# Nanobody replacements against a Bacillales transcriptional activator domain

The target is a bacterial transcriptional activator domain-containing protein from Bacillales.

Target sequence: MWAESERQRLQLQWVQTAVKVVDWYYANDEWDKAITLCLDICHRYPLEEEAYFFLMKIFADMGRHSSVHKQYDQLTSVLWNELQEQPNPAITEWYQLWKQKNKE

Starting nanobody (VHH), numbered sequentially along the chain: EVQLVESGGGLVQPGGSLRLSCAASDYSLSIFFMGWYRQAPGKGREFVAAISPFGVTGYADSVKGRFTISRDNSKNTVYLQMNSLRAEDTAVYYCAADLTRSRGNKYWGQGTQVTVSS

Backbone model:
Amino acid sequence: MWAESERQRLQLQWVQTAVKVVDWYYANDEWDKAITLCLDICHRYPLEEEAYFFLMKIFADMGRHSSVHKQYDQLTSVLWNELQEQPNPAITEWYQLWKQKNKE
Amino acid sequence: EVQLVESGGGLVQPGGSLRLSCAASDYSLSIFFMGWYRQAPGKGREFVAAISPFGVTGYADSVKGRFTISRDNSKNTVYLQMNSLRAEDTAVYYCAADLTRSRGNKYWGQGTQVTVSS
């Protein structure tokens, strides 16, 4: 339990840092680098919701609407299949607002 | 519709401080790219500060070092701490929320007046 607790703490710290780097890349028009890092996060930690959420925001800003839907569906499926859980309510709220504004 | 309410404006002497607040009741602000803008009489609306959903901040050159944008998700509120206020900071300050960084339609608050005068 000691080693597992420390591992979880280091994982959380890494993900939090990586997401801030993604946001920096996005803010500086380094879109390919932002997407690549998000995909790396999803590959390493398939249940880390923030990476999917960031991809949704990036694809939405790029106008790639089908990719937004695909990322939300993938997140929902992974959480249900692995944890029998729904996405964080904030992500669902964002997605519903985004759909409303884009009439998708 | 996201409804934003600004507060905390007022009259202050040069060199003084104010803290503006932006709150919403119907939606979590944590999902938005949040920003502060201002409009002086006879001028266009200009960018002041922004904070991403992940905490990355940006500032207009005219306010760097004096203003700080922050977010308190537990209170569903975004703040603008304004220090070392100058007469040229006099404006109506608006809070804005956007679902994306650049393409989304912004939701705007009604504005709060900040007046810096001796």
């Amino acid at each position: 339990m000691w080693a597992e607790s420390e591992r979880q703490r280091l994982q959380l710290q890494w993900v939090q840092t990586a997401v801030k780097v993604v946001d920096w890349y996005y803010a500086n028009d380094e879109w390919d680098k932002a997407i690549t890092l998000c995909l790396d996060i999803c590959h390493r930690y398939p249940l880390e919701e923030e990476a999917y959420f960031f991809l949704m925001k990036i694809f939405a800003d790029m106008g790639r609407h089908s990719s937004v839907h695909k990322q939300y569906d993938q997140l929902t499926s992974v959480l249900w299949n692995e944890l029998q859980e729904q996405p964080n309510p904030a992500i669902t709220e964002w997605y519903q607002l985004w759909k409303q504004k884009n009439k998708e | 519709e996201v409804q934003l309410v600004e507060s905390g404006g007022g009259l202050v002497q040069p060199g003084g401080s104010l803290r503006l607040s932006c709150a919403a009741s119907d939606y979590s602000l944590s999902i938005f790219f949040m920003g502060w803008y201002r409009q002086a009489p006879g001028k266009g609306r200009e960018f002041v500060a922004a904070i991403s959903p992940f905490g990355v901040t940006g500032y207009a050159d005219s306010v760097k070092g004096r203003f700080t944008i922050s977010r308190d998700n537990s209170k569903n509120t975004v703040y603008l701490q304004m220090n070392s206020l100058r007469a040229e900071d006099t404006a109506v300050y608006y809070c804005a929320a956007d679902l994306t960084r650049s393409r989304g339609n912004k939701y705007w608050g009604q504005g709060t007046q900040v007046t810096v005068s001796s």

Nothing was measured at the bench, so all structures and effects on binding are a model's predictions.

## CDR3 and CDR1 on the target helices

The first step, R101Y in CDR3, lowered predicted affinity. The binder's Arg101 had rested against target Tyr26 and Ala27, whereas the tyrosine variant could not be placed on the target with confidence. A rigid, neutral ring may have been a poor substitute for a flexible, positively charged chain.

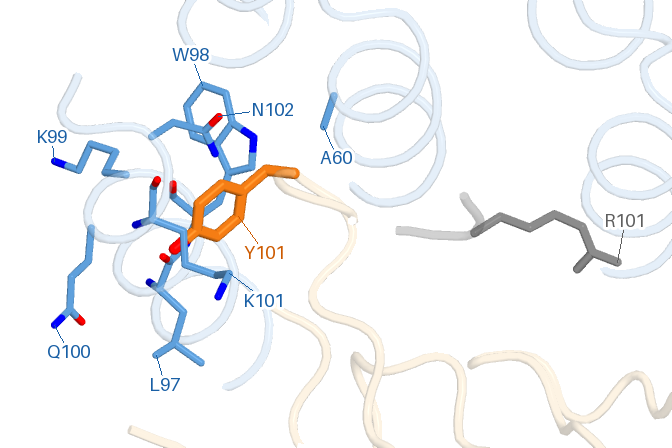
R101Y overlaid on the earlier pose near target Trp98, Lys101 and Asn102, with the old side chain in gray, the new one in orange and target residues in blue. Each close-up shows one of several predicted models, with close polar atoms joined by dashes; a bond that most other predictions lack is treated as absent in the text.

R101G also gave a poorer predicted binder than the template, still the starting design, and again no reliable pose. Glycine left no side chain to meet target Tyr26 and Ala27. Since both a ring and an empty space fell short, arginine's reach or charge probably mattered.

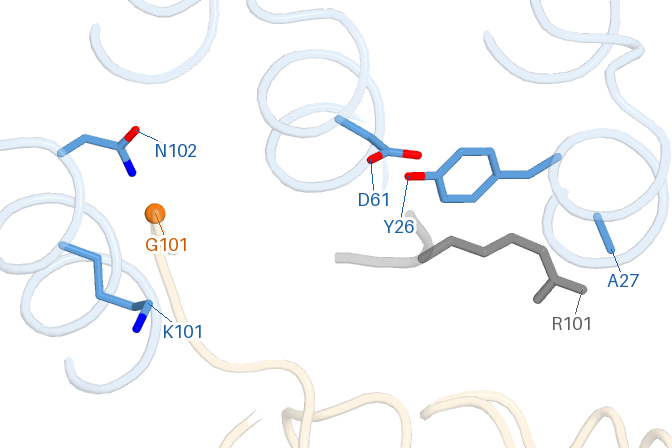
R101G overlaid on the earlier pose, with target Tyr26, Ala27 and Asp61.

With F32E in CDR1, predicted affinity fell. The binder's Phe32 had lain against target Leu97, and the variant's position was uncertain. A carboxylate is costly to remove from water and would plausibly suit that nonpolar contact badly.

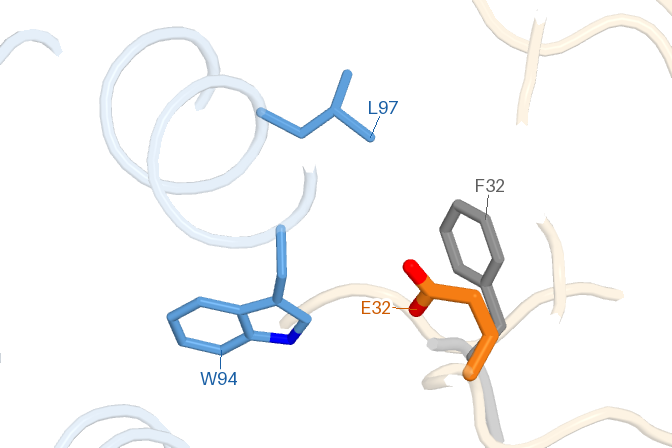
F32E overlaid on the earlier pose, beside target Trp94 and Leu97.

L99V in CDR3 underperformed in silico. The binder's Leu99 had nestled among target Trp94, Leu97 and Trp98, with its backbone hydrogen-bonded to Trp94. Valine yielded no dependable pose. Being shorter and branched next to the backbone, it may have failed to fill this hydrophobic site.

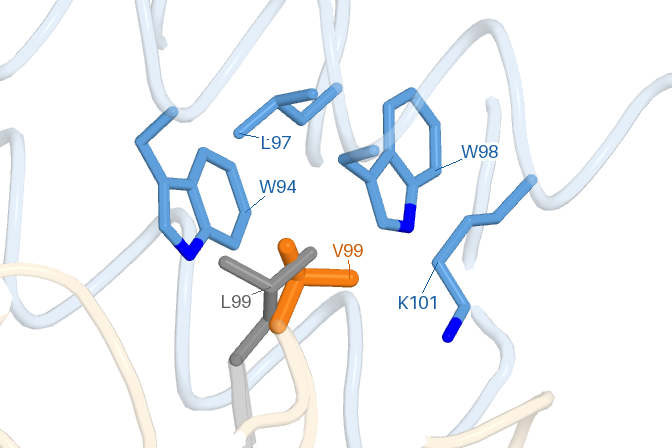
L99V among target Trp94, Leu97 and Trp98.

## Around target Tyr26 and Asp61

F33Y/R101K raised predicted affinity and became the template. In CDR1, Tyr33 kept phenylalanine's contact with target Tyr26 and added packing and a hydrogen bond to Asp23. The binder's Lys101 stayed against Tyr26, formed a salt bridge with target Asp29, and made backbone-mediated hydrogen bonds with Ala27 and Asp61. Smaller contacts shifted elsewhere, including a new hydrogen bond from binder Asn105 to target Asn102. Both new side chains suited this acidic surface, but their contributions could not be separated.

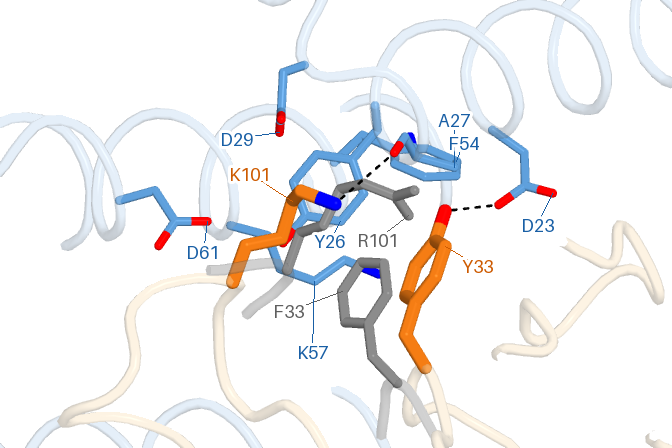
F33Y/R101K with target Asp23, Tyr26, Ala27, Asp29 and Asp61.

R103G in CDR3 produced a better predicted binder and was carried forward. In the template, Arg103 had no persistent contact with the target, while Gly103 hydrogen-bonded to target Asp61 through its backbone. Glycine's flexibility may have let the loop settle more comfortably. Binder Tyr33 and Thr100 also reached target Lys57, although Tyr33 lost its hydrogen bond to Asp23, so that bond was apparently dispensable.

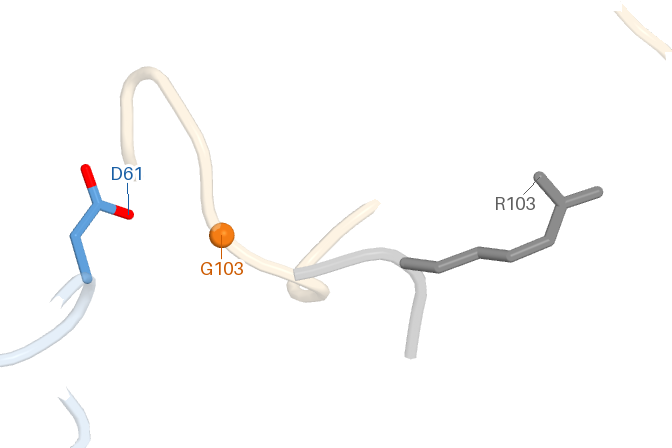
R103G near target Asp61, with the old binder overlaid on the new pose.

Predicted affinity fell sharply with K101F/G104I. The binder's Phe101 preserved the packing on target Tyr26 and Ala27 and the backbone bond to Tyr26, but could not form the salt bridge with Asp29. Ile104 found no lasting partner, where glycine had only grazed target Lys101. The lost charge fitted the earlier results at position 101, though a branched residue at 104 could also have strained the loop.

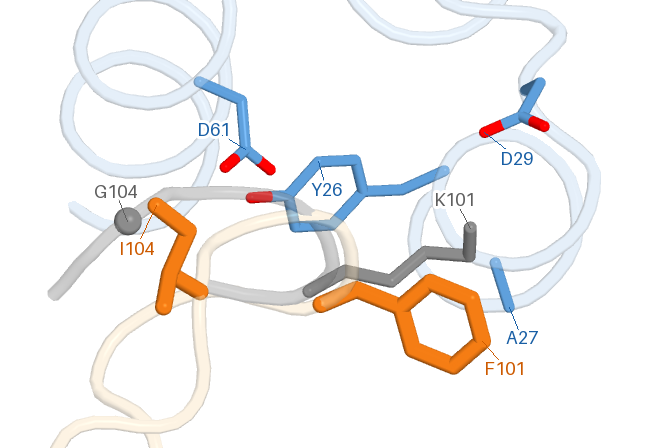
K101F/G104I with target Tyr26, Ala27, Asp29 and Asp61.

Y33R/S102K was a much poorer predicted binder. The ring of binder Tyr33 had touched target Tyr26 and Lys57, and Arg33 held neither contact. In CDR3, Lys102 kept serine's backbone bond to target Asp61 and added packing against Trp31 and Asp61. Losing the ring and bringing a positive charge near Lys57 seemed the likelier cause, but neither replacement was tested alone.

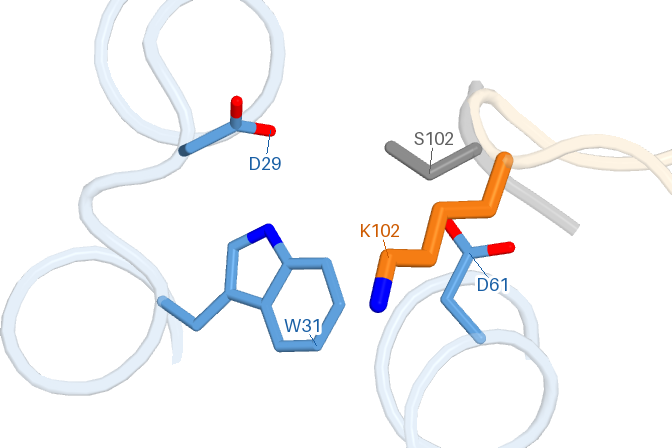
S102K beside target Asp29, Trp31 and Asp61.

## The hydrophobic contacts of the three loops

Y27G in CDR1 left predicted affinity about the same, and the template was retained. The binder's Tyr27 had leaned on target Leu97, and glycine made no steady contact. That ring evidently contributed little, perhaps because binder Phe32 and Leu99 also covered Leu97.

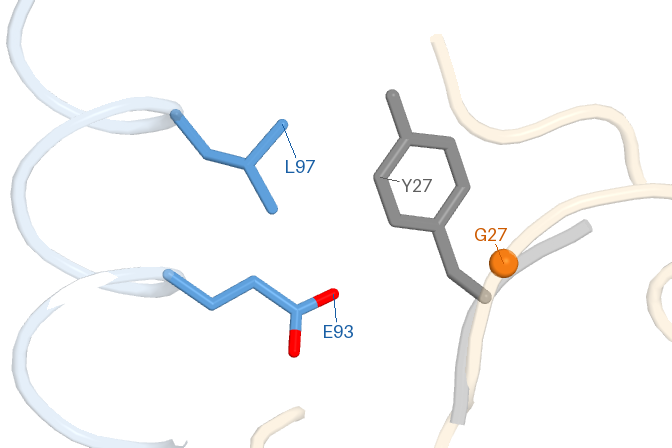
Y27G near target Glu93 and Leu97.

F54L/Y107F performed on a par with the template in silico and was not adopted. In CDR2, Leu54 still touched target Asp23 but gave up the contact with the target's own Phe54, while binder Ile31 slipped off Ala90. In CDR3, Phe107 lay against target Lys101 as tyrosine had. Unless the effects cancelled, neither the ring at 54 nor the hydroxyl at 107 was essential here.

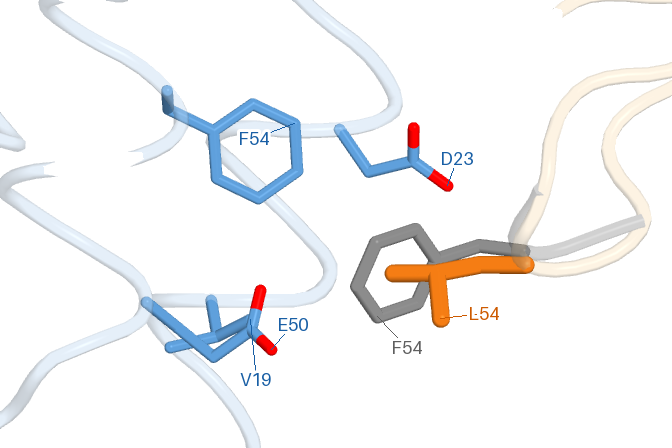
F54L with target Val19, Asp23, Glu50 and Phe54.

L99W caused a large fall in predicted affinity. In place of leucine's fit among target Trp94, Leu97 and Trp98, there was no trustworthy pose. Together with the valine result, this suggested a site selective for shape, where an indole was too bulky and hydrophobicity alone was not enough.

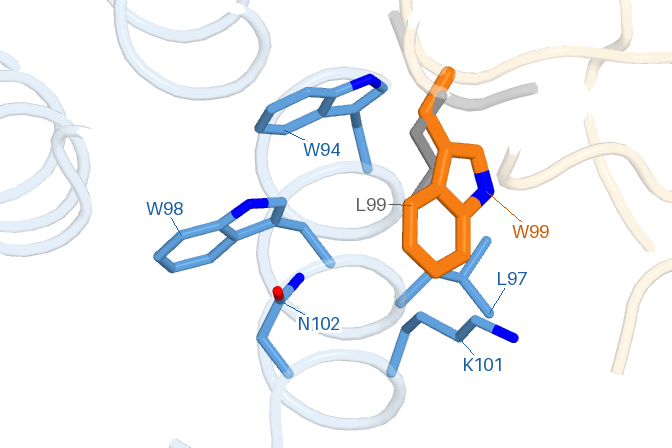
L99W among target Trp94, Leu97 and Trp98.

With P53W in CDR2, predicted affinity rose substantially, and the variant became the template. The binder's Pro53 had only brushed target Lys57, whereas Trp53 packed against Tyr26, Phe54 and Lys57. The indole probably filled unused space bordered by aromatic rings and the aliphatic part of the lysine. Its neighbors engaged further too: binder Phe54 reached target Lys20 and formed a backbone bond to Asp23, and Val56 met Trp24. These gains seemed to outweigh the loss of binder Tyr33's contact with Lys57 and Thr100's hydrogen bond to Asp61.

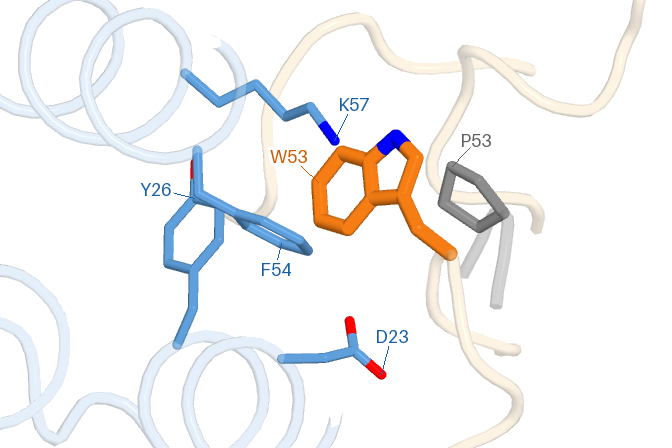
P53W with target Asp23, Tyr26, Phe54 and Lys57.

## The acidic flanks of the site

S102D made no appreciable difference to predicted affinity and was set aside. The binder's Ser102 had hydrogen-bonded to target Asp61 through both backbone and side chain. Aspartate kept only the backbone bond and brought a negative charge close to Asp29 and Asp61. The contacts did not explain this tolerance, although they hinted that the backbone mattered more than the side chain.

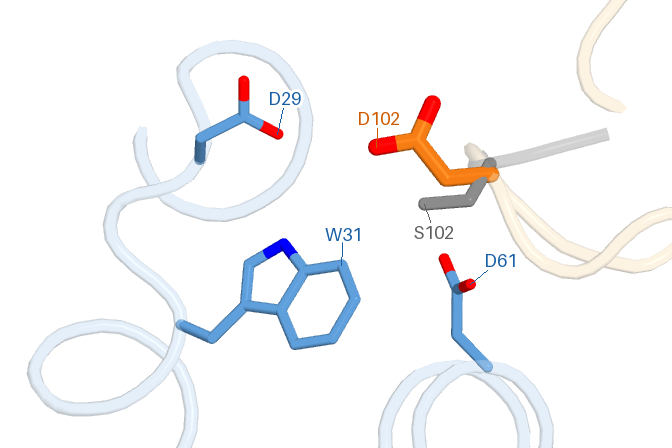
S102D beside target Asp29, Trp31 and Asp61.

F54W was a comparable predicted binder, so the template stood. Like phenylalanine, the binder's Trp54 touched target Val19, Lys20, Asp23 and Phe54 and kept the backbone bond to Asp23, but it lost Glu50. The larger ring found no new partner, consistent with a position that accepted several hydrophobic shapes.

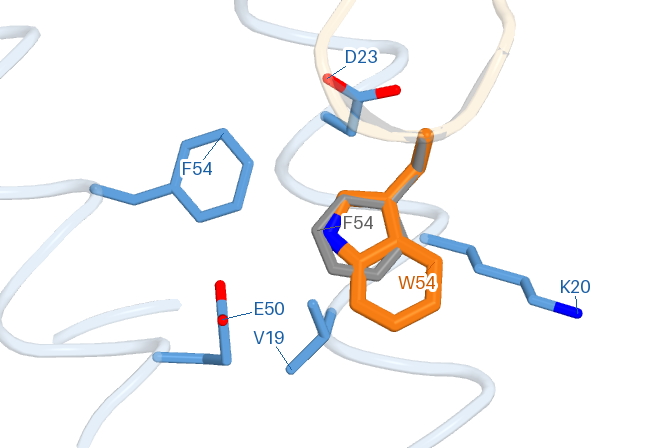
F54W with target Val19, Lys20, Asp23, Glu50 and Phe54.

Predicted affinity held steady with Y27F/S28T in CDR1, and the pair was not kept. Phe27 preserved the contact with target Leu97. Where serine had scarcely reached target Glu93, Thr28 hydrogen-bonded to it through backbone and side chain, and binder Ile31 also moved against it. Such bonds at the rim may merely have replaced bonds to water.

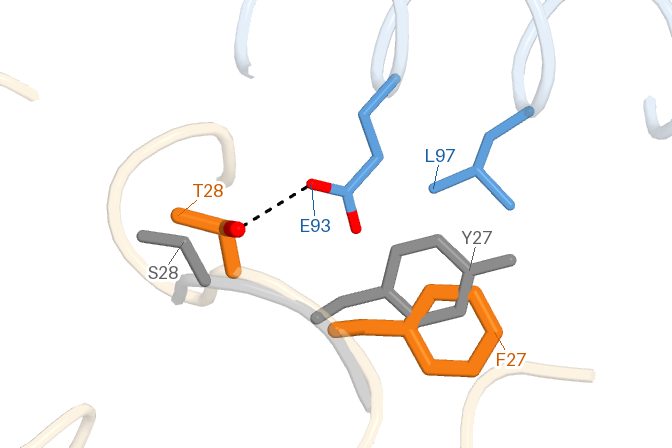
Y27F/S28T near target Glu93 and Leu97.

## CDR3 and the CDR1 edge

T100P/Y107L underperformed the template by a wide margin in silico. Binder Thr100 had contacted target Ala60 and Asp61, and Tyr107 had covered target Lys101, but the variant had no credible pose. Proline, which restricts the backbone and lacks an amide hydrogen, may have distorted the loop beside Leu99. Removing the ring at 107 could equally have contributed.

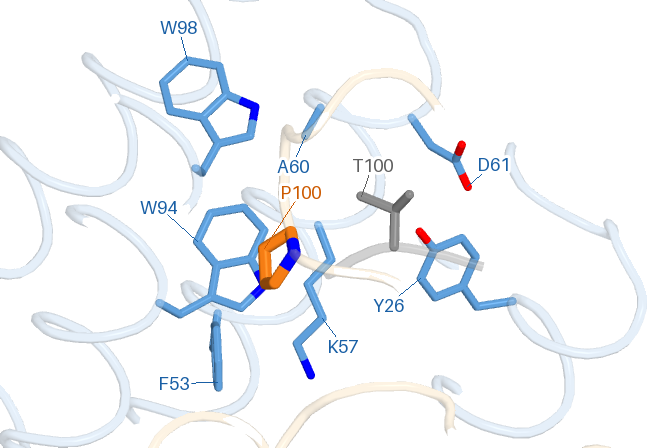
T100P overlaid on the earlier pose, with target Lys57, Ala60, Asp61 and Trp94.

S28F left predicted affinity essentially unchanged and was not taken up. The binder's Phe28 packed against target Ala90 and Glu93 and made a backbone bond to Glu93, which binder Tyr27 and Ile31 now touched as well. This charged edge probably offered too little burial to reward a ring.

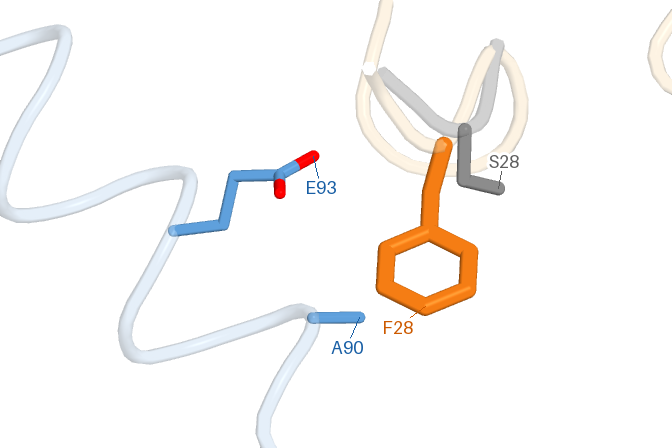
S28F beside target Ala90 and Glu93.

S28I likewise matched the template in silico without displacing it. The binder's Ile28 only skimmed target Ala90 and Glu93, while Tyr27 gained contact with Glu93. Polar, aromatic and aliphatic residues had all fared alike at 28, suggesting a permissive position.

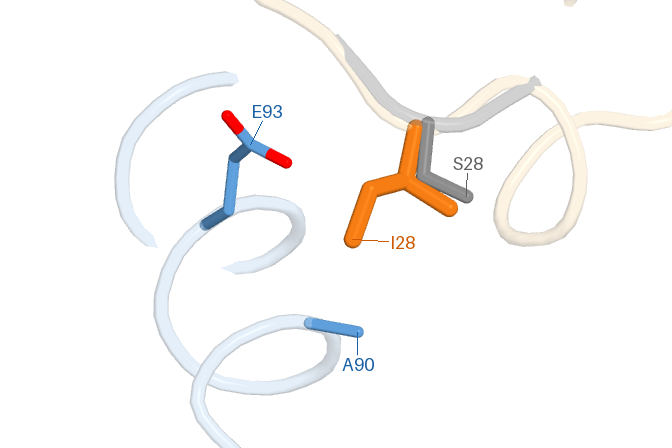
S28I beside target Ala90 and Glu93.

## The resulting interface

The best design carried F33Y, P53W, R101K and R103G. It was a far better predicted binder than the starting nanobody, with a confidently modelled interface.

Its sequence: EVQLVESGGGLVQPGGSLRLSCAASDYSLSIFYMGWYRQAPGKGREFVAAISWFGVTGYADSVKGRFTISRDNSKNTVYLQMNSLRAEDTAVYYCAADLTKSGGNKYWGQGTQVTVSS

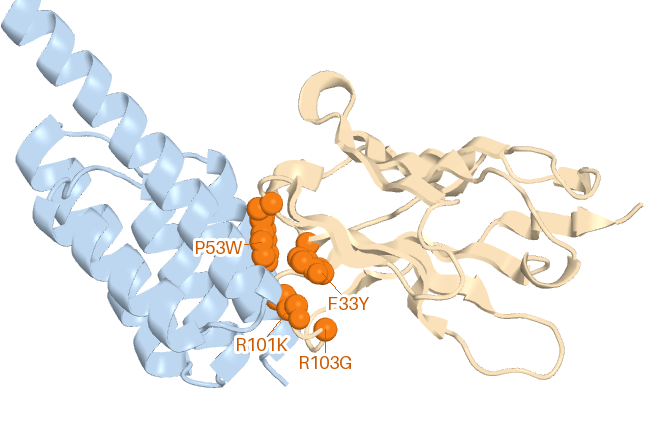
The whole final complex, with the target in pale blue, the binder in pale orange and side chains that differ from the start as orange spheres.

The predictions favored two well-fitted hydrophobic anchors. One was leucine at binder position 99, among target Trp94, Leu97 and Trp98, supported by Phe32 on Leu97. The other was tryptophan at 53, against target Tyr26, Phe54 and Lys57, which gave the largest predicted gain.

They also favored a positive side chain at binder position 101, with lysine able to reach target Asp29, and glycine at 103 in a CDR3 whose backbone could hydrogen-bond to Asp61. Aromatic residues at 33 and 107, threonine at 100 and glycine at 104 looked worth keeping, though that evidence came only from paired replacements. Positions 27 and 28 were permissive, 54 accepted other hydrophobic residues, and 102 tolerated aspartate, all without predicted gain.

The replacements to avoid, on these predictions, were a smaller or bulkier residue at 99, an acid at 32, and neutral residues at 101, along with the pairs Y33R/S102K, K101F/G104I and T100P/Y107L.